# Mutating a nanobody against an Elizabethkingia DUF4296 protein

The starting design is a nanobody that sits against helices of a DUF4296 domain-containing protein from Elizabethkingia. Structures and effects on binding are all computed, so they are plausible estimates and not measurements.

Target: MKTILFLTSLILITLSCNQKRNESGENTAFIKTNIKKDSAITLLNTVDSIMKKAIKKEISPKEVNKQIEPLMKKYEKYLSELSTQDSIEIQKYRIDQINKMIDLQLEQQK

Starting design: QVQLVESGGGLVQAGGSLRLSCTASGRTISDYTMAWFRQAPGKERDRVSAITGGDGLTWYHDSVKGRFTISRDNAKNTVYLQMNSLKPEDTAVYYCAAFLGFSGGVVTTYIYWGQGTQVTVSS

In silico complex, binder last:
């Protein structure tokens, strides 16, 4: 009971902040930019998951290409539509994922 | 199948510069994530720098940031490491490596390593 109320209260605080921004309505460009930023991160996380399966040899390299190519095209489109500062932030996120993938690949080869 | 050949290592005084080259044969490396590693005697092999395939994002270890520059020339199938303001602590065998790439090209799960090139920085 208390745990459920705690989670509900946290959700309501988050929704209240989002509702204020949505209710202003005049900043549609700000909301649209945030959706593209979140979508870019989601695409990178999906690509990262597929690449980890490839490193673990759970899917073939040819199948990996089929899955990743359209995701990376969407990512590149969203990235091109972000501000310079948001693009830099997202690219730092991507290079950090790639460094972790390199570490995983090194461990699998051992 | 990719073969990597490093060159440009040698002996240099502290404060000097060297440019390492890593030329690939067998396949085009434009879609690969390429990295430079180094290993000093008695130490683990450390990642120095990396450059992604396709979009060319770069990463540098904090110890070399601002002094080293990684670059790629796809027409020459070559990756470079420009090393400036060299310190005795940079003394190591430097290795080029090709890692999993993901762009419109071929994906591979193998890691390809060069033979290594010695860099020695005297005080």
């Amino acid at each position: 009971m208390k745990t459920i109320l705690f989670l509900t209260s946290l959700i309501l605080i988050t929704l209240s902040c989002n509702q204020k921004r949505n209710e202003s309505g005049e900043n549609t460009a700000f909301i649209k930019t945030n959706i593209k930023k979140d979508s870019a991160i989601t695409l990178l996380n999906t690509v990262d998951s597929i690449m980890k399966k490839a490193i673990k040899k759970e899917i073939s390299p040819k199948e990996v290409n089929k899955q990743i190519e359209p995701l990376m095209k969407k990512y590149e489109k969203y990235l091109s539509e972000l501000s310079t500062q948001d693009s830099i932030e997202i690219q730092k996120y991507r290079i950090d994922q790639i460094n972790k993938m390199i570490d995983l690949q090194l461990e699998q080869q051992k | 199948q990719v073969q990597l050949v490093e060159s440009g290592g040698g002996l240099v005084q502290a404060g000097g510069s060297l440019r390492l080259s890593c030329t690939a044969s067998g396949r085009t490396i434009s879609d690969y994530t390429m990295a430079w590693f180094r290993q000093a005697p008695g130490k683990e092999r450390d990642r120095v720098s990396a450059i992604t395939g396709g979009d060319g994002l770069t990463w540098y270890h904090d110890s070399v940031k601002g002094r080293f520059t990684i670059s790629r020339d796809n027409a020459k199938n070559t990756v470079y490491l420009q090393m400036n303001s060299l310190k005795p602590e940079d003394t190591a065998v430097y290795y080029c490596a090709a890692f999993l790439g993901f762009s419109g090209g071929v994906v591979t799960t193998y890691i390809y390593w060069g033979q290594g090139t010695q860099v020695t920085v005297s005080s």

Numbering is sequential along each chain, with no antibody scheme. The binder's CDR3 covers a largely hydrophobic surface that includes the target's M51, I55, I98 and L106, while CDR2 lies along target residues Q91 to N99. Salt bridges join binder D55 to target R94 and binder R47 to target D103. Each candidate mutates the best design so far and is compared with it.

## 1. T52Q and G104S

Together, T52Q and G104S lower computed binding. In CDR2, Q52 keeps threonine's contact with target I98 and adds a hydrogen bond to R94, but binder L57 loses that arginine, possibly displaced. S104 in CDR3 finds no stable partner.

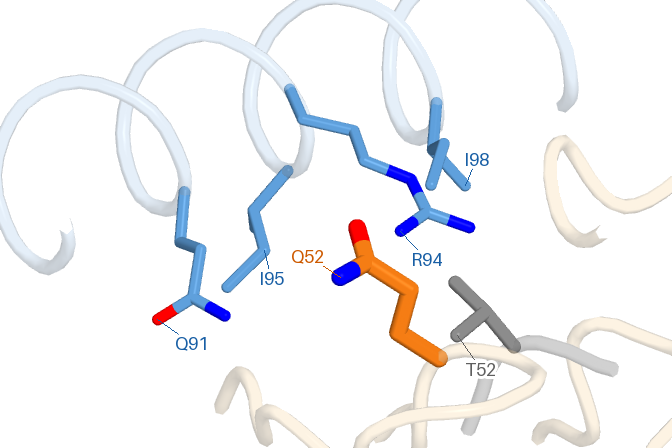
T52Q near target R94 and I98, with the old side chain gray, the new one orange and target residues blue, as in all close-ups. Only one of the repeated predictions is pictured each time, with dashes for its possible hydrogen bonds; the text follows the consensus of the predictions, so the two can differ.

## 2. F99L and V107I

The CDR3 mutations F99L and V107I leave computed binding essentially unchanged. The smaller L99 retains target I102 but not Q105 or L106, and I107 loses V64 and N65. New packing by binder T109 and Y110 may compensate. Neither mutation is kept.

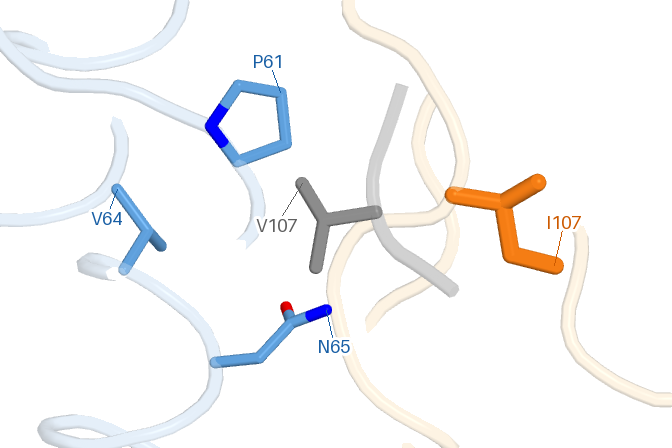
V107I beside target P61, V64 and N65.

## 3. T33R

T33R is a predicted loss. This CDR1 threonine only grazes target I98 and I102. Arginine rests against I98, but binder F102 loses both I98 and M101, suggesting that a long, charged side chain disturbs this hydrophobic patch.

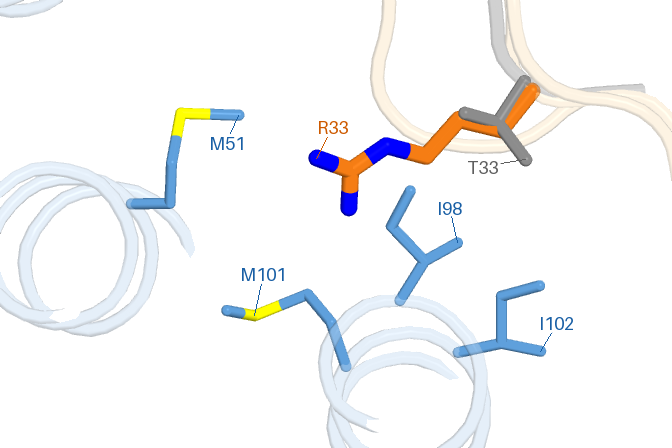
T33R with target I98, M101 and I102.

## 4. I111L

Computed binding goes down with I111L. The CDR3 isoleucine touches target Q105, L106 and Q109, whereas leucine holds only L106. The two are equally large, so the position of the branch probably matters.

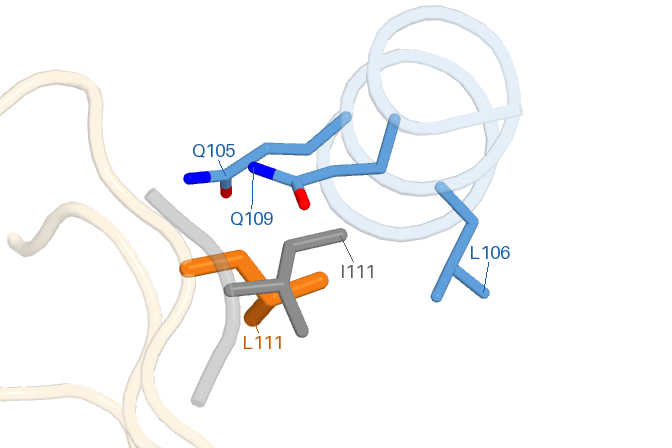
I111L against target Q105, L106 and Q109.

## 5. T52D

T52D makes no appreciable predicted difference and is not retained. Aspartate trades packing on target I98 for a salt bridge to R94. That arginine already pairs with binder D55, which may limit the value of another negative charge.

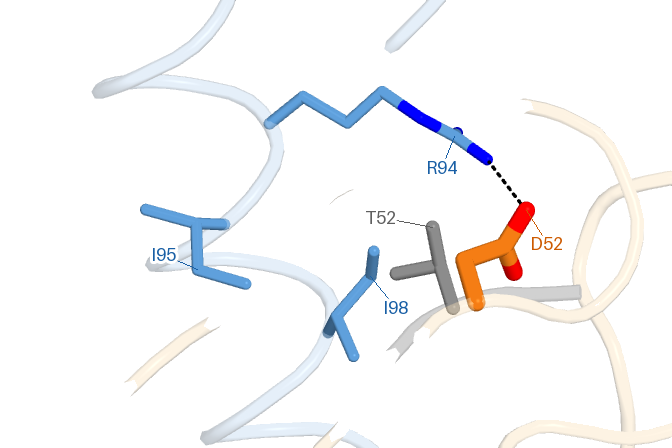
T52D near target R94, I95 and I98.

## 6. F102I and Y110K

F102I with Y110K brings a predicted gain and becomes the best design so far. In CDR3, the phenylalanine lies among target V47, M51, M72, R94, I98 and M101, while isoleucine merely brushes N65. However, binder L100 now reaches I98 and M101, giving up I55, so removing the ring may let the loop settle better. Position 110 stays peripheral, and the two mutations cannot be credited separately.

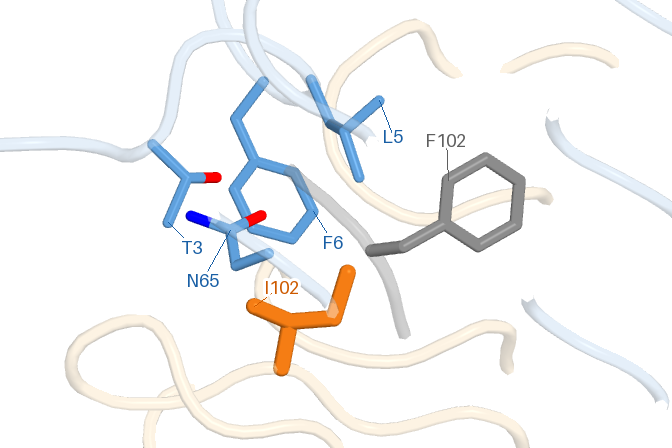
F102I, with the old binder laid onto the new pose, near target L5, F6 and N65.

## 7. L100N and I111L

Computed binding falls sharply with L100N and I111L. Asparagine keeps target M51 and a hydrogen bond to Q105 but abandons I98, M101 and I102. L111 preserves its contacts this time, so a polar group on a hydrophobic surface is the likelier cause, although I111L is also unfavorable alone.

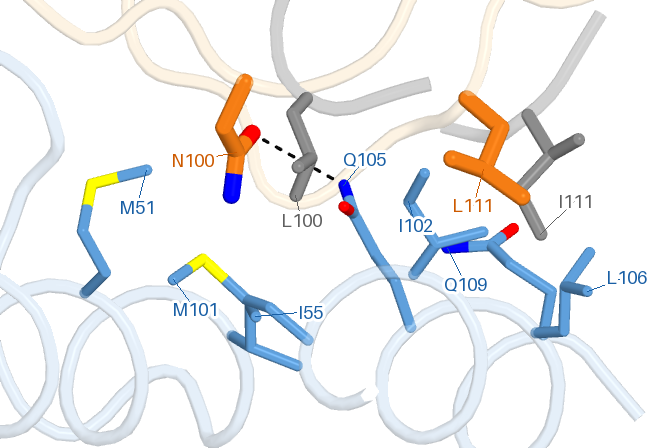
L100N and I111L with target M51, M101, Q105 and L106.

## 8. I102V and V107I

Combining I102V and V107I leaves computed binding level, and neither is adopted. V102 settles against target N65. I107 keeps M51 and V64 but exchanges a backbone hydrogen bond to P61 for packing. These small aliphatic side chains seem roughly interchangeable.

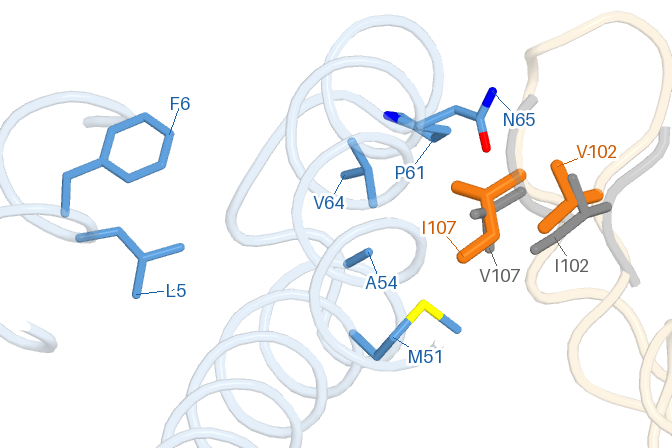
V107I and I102V near target M51, P61, V64 and N65.

## 9. I102Y and V107W

A predicted loss follows I102Y and V107W. Tyrosine reaches target M72 and R94, and tryptophan adds N65 and I68 while losing the backbone bond to P61. Binder L100 comes away from I98 and M101, so the added bulk may unseat the loop.

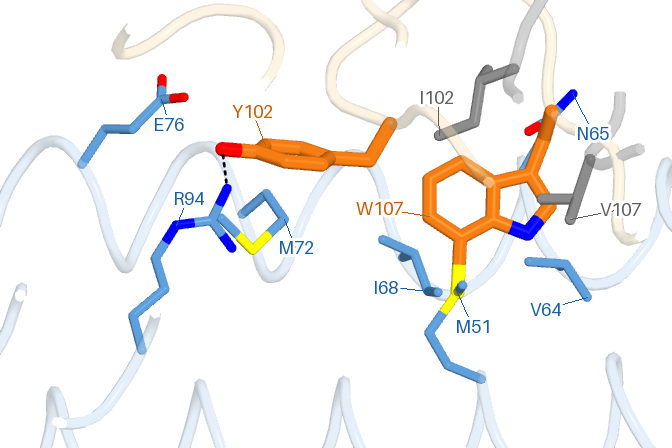
V107W and I102Y with target N65, I68, M72 and R94.

## 10. F99W and L100Y

F99W and L100Y cause a large predicted loss. W99 gains target I98 but gives up Q105 and L106, while Y100 holds only M51. The nanobody shifts and CDR2 sheds contacts, as though the larger rings cannot fit together.

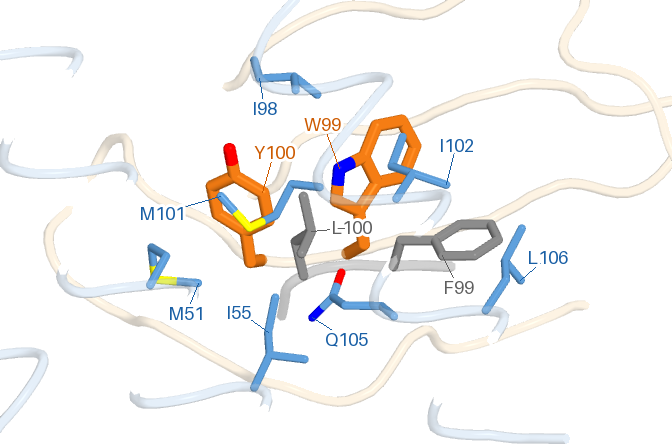
F99W and L100Y with target M51, I98, I102 and Q105.

## 11. G54W and V106M

With G54W and V106M, computed binding declines. Where CDR2 glycine has no stable contact, tryptophan meets target M72, E76 and R94, hydrogen bonding to E76. In CDR3, however, M106 loses P61 and K62, and L100 swaps I98 and M101 for I55. These losses may outweigh the new patch.

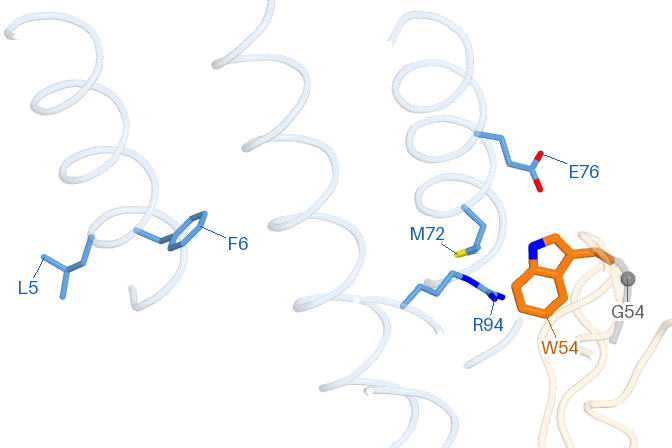
G54W beside target M72, E76 and R94.

## 12. V107F

V107F raises computed binding and is carried forward. Phenylalanine keeps valine's contacts with target M51 and V64 and the backbone bond to P61, and adds packing on A54, I55 and P61. Binder L100 also regains I55. The flat ring appears to fill a hydrophobic hollow that valine only partly occupies.

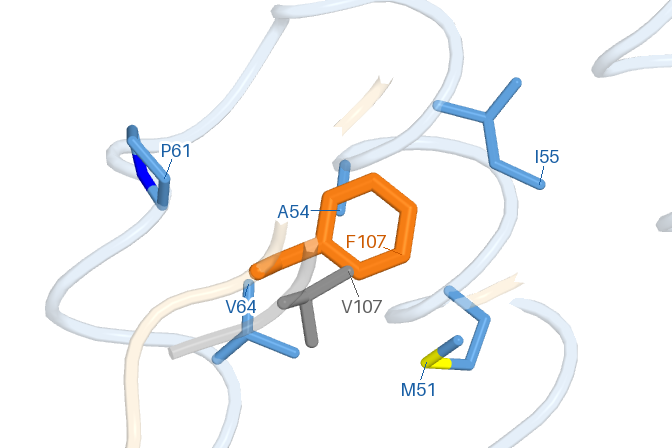
V107F among target M51, A54, I55, P61 and V64.

## 13. W59S and G105Q

W59S plus G105Q gives a predicted loss. In CDR2, serine replaces tryptophan's packing on target I95 and N99 with a hydrogen bond to N99, probably a poor exchange for a broad ring. Binder position 105, in CDR3, makes only glancing contact before and after.

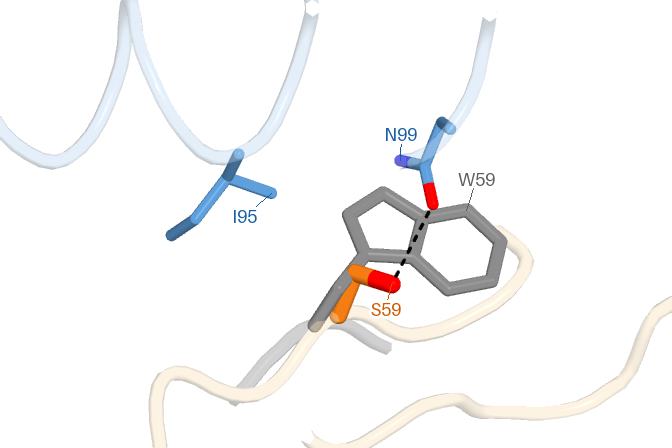
W59S beside target I95 and N99.

## 14. F99L and F107I

Computed binding drops with F99L and F107I. L99 again loses target Q105 and L106, and I107 gains N65 but relinquishes A54, I55 and P61. Since the same pair is neutral in candidate 2, where it replaces valine at 107, losing the F107 ring is the likelier cost.

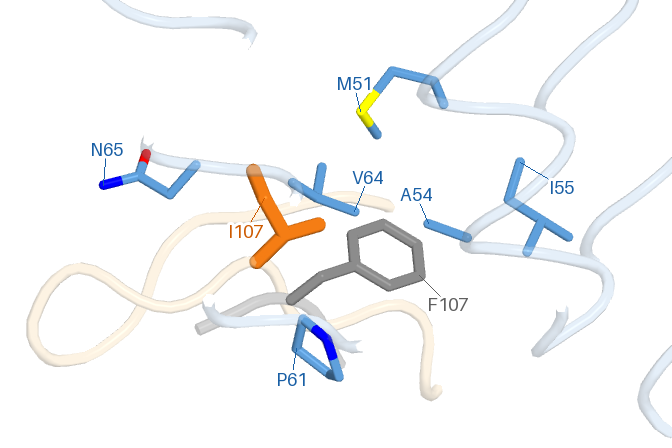
F107I with target A54, I55, P61 and N65.

## 15. I102Y and F107I

I102Y and F107I together reduce computed binding. Tyrosine packs extensively, including on target I98 and M101, and hydrogen bonds to D48, but binder L100 loses I98 and M101. This suggests competition for the same surface. I107 also lacks the ring's hold on A54, I55 and P61.

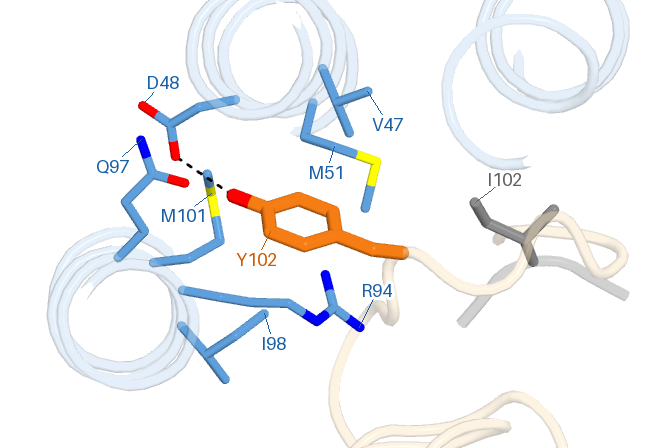
I102Y, with the old binder laid onto the new pose, among target D48, I98 and M101.

## 16. F107W

On its own, F107W is a predicted loss. Tryptophan keeps most of phenylalanine's packing but loses target V64 and the backbone bond to P61, and binder V106 also leaves P61. The larger ring seems too big to sit properly.

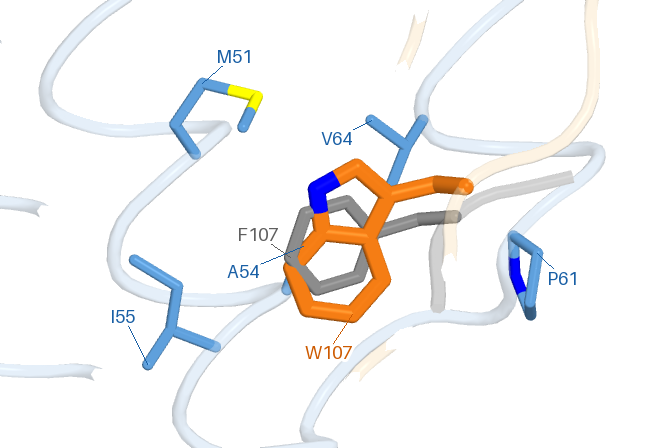
F107W among target M51, I55, P61 and V64.

## 17. V106I and F107K

Computed binding goes down with V106I and F107K. I106 stays on target P61 and adds a backbone hydrogen bond to N65, but K107 only skims P61, and binder L100 loses I98 and M101. A charged, flexible chain is presumably ill suited to the hydrophobic hollow.

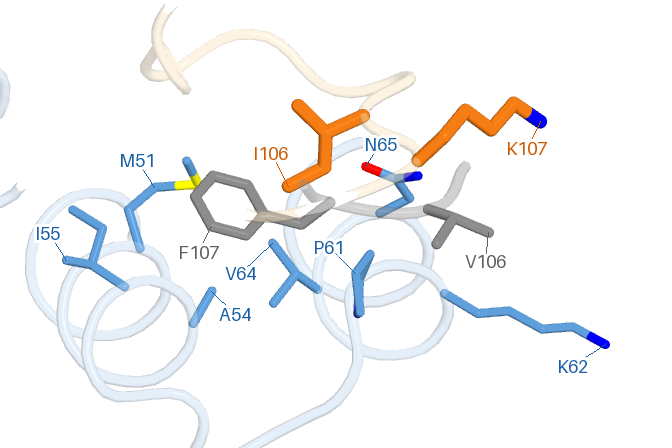
F107K and V106I near target M51, P61, V64 and N65.

## The resulting design

The best design overall is candidate 12, carrying F102I, V107F and Y110K. Its modelled interface is confident, and it represents a large predicted gain over the start.

Final design: QVQLVESGGGLVQAGGSLRLSCTASGRTISDYTMAWFRQAPGKERDRVSAITGGDGLTWYHDSVKGRFTISRDNAKNTVYLQMNSLKPEDTAVYYCAAFLGISGGVFTTKIYWGQGTQVTVSS

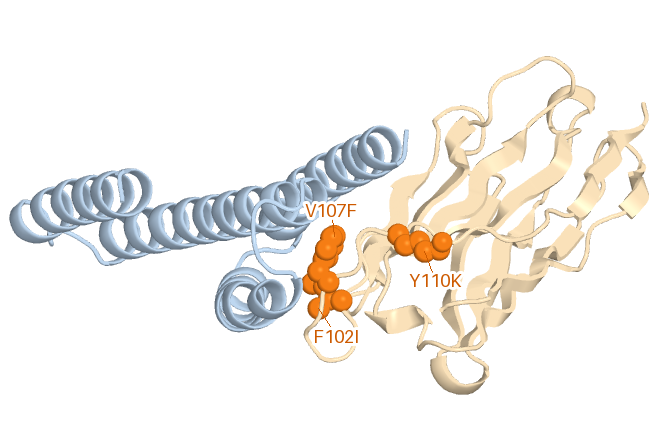
The whole final complex, with the target pale blue, the binder pale orange and side chains that differ from the start as orange spheres.

## What this target wants from a binder

The predictions favor a close-fitting, hydrophobic CDR3. Binder position 107 prefers phenylalanine, covering target M51, A54, I55, P61 and V64 while its backbone bonds to P61. Position 100 suits leucine on target I98 and M101, apparently helped by a small aliphatic residue at 102, although that change is never tested alone. Position 111 prefers isoleucine to leucine.

Around this core, the favored design retains the aromatic F99 and W59 and the salt bridges from binder R47 and D55, though the bridges themselves are untested.

The predictions argue against arginine at 33 and tryptophan at 107. Less directly, from paired mutations, they disfavor asparagine or tyrosine at 100, tyrosine at 102, lysine at 107 and serine at 59. Additional polar bonds or a larger contact patch bring no predicted benefit when they come at the expense of the central hydrophobic packing.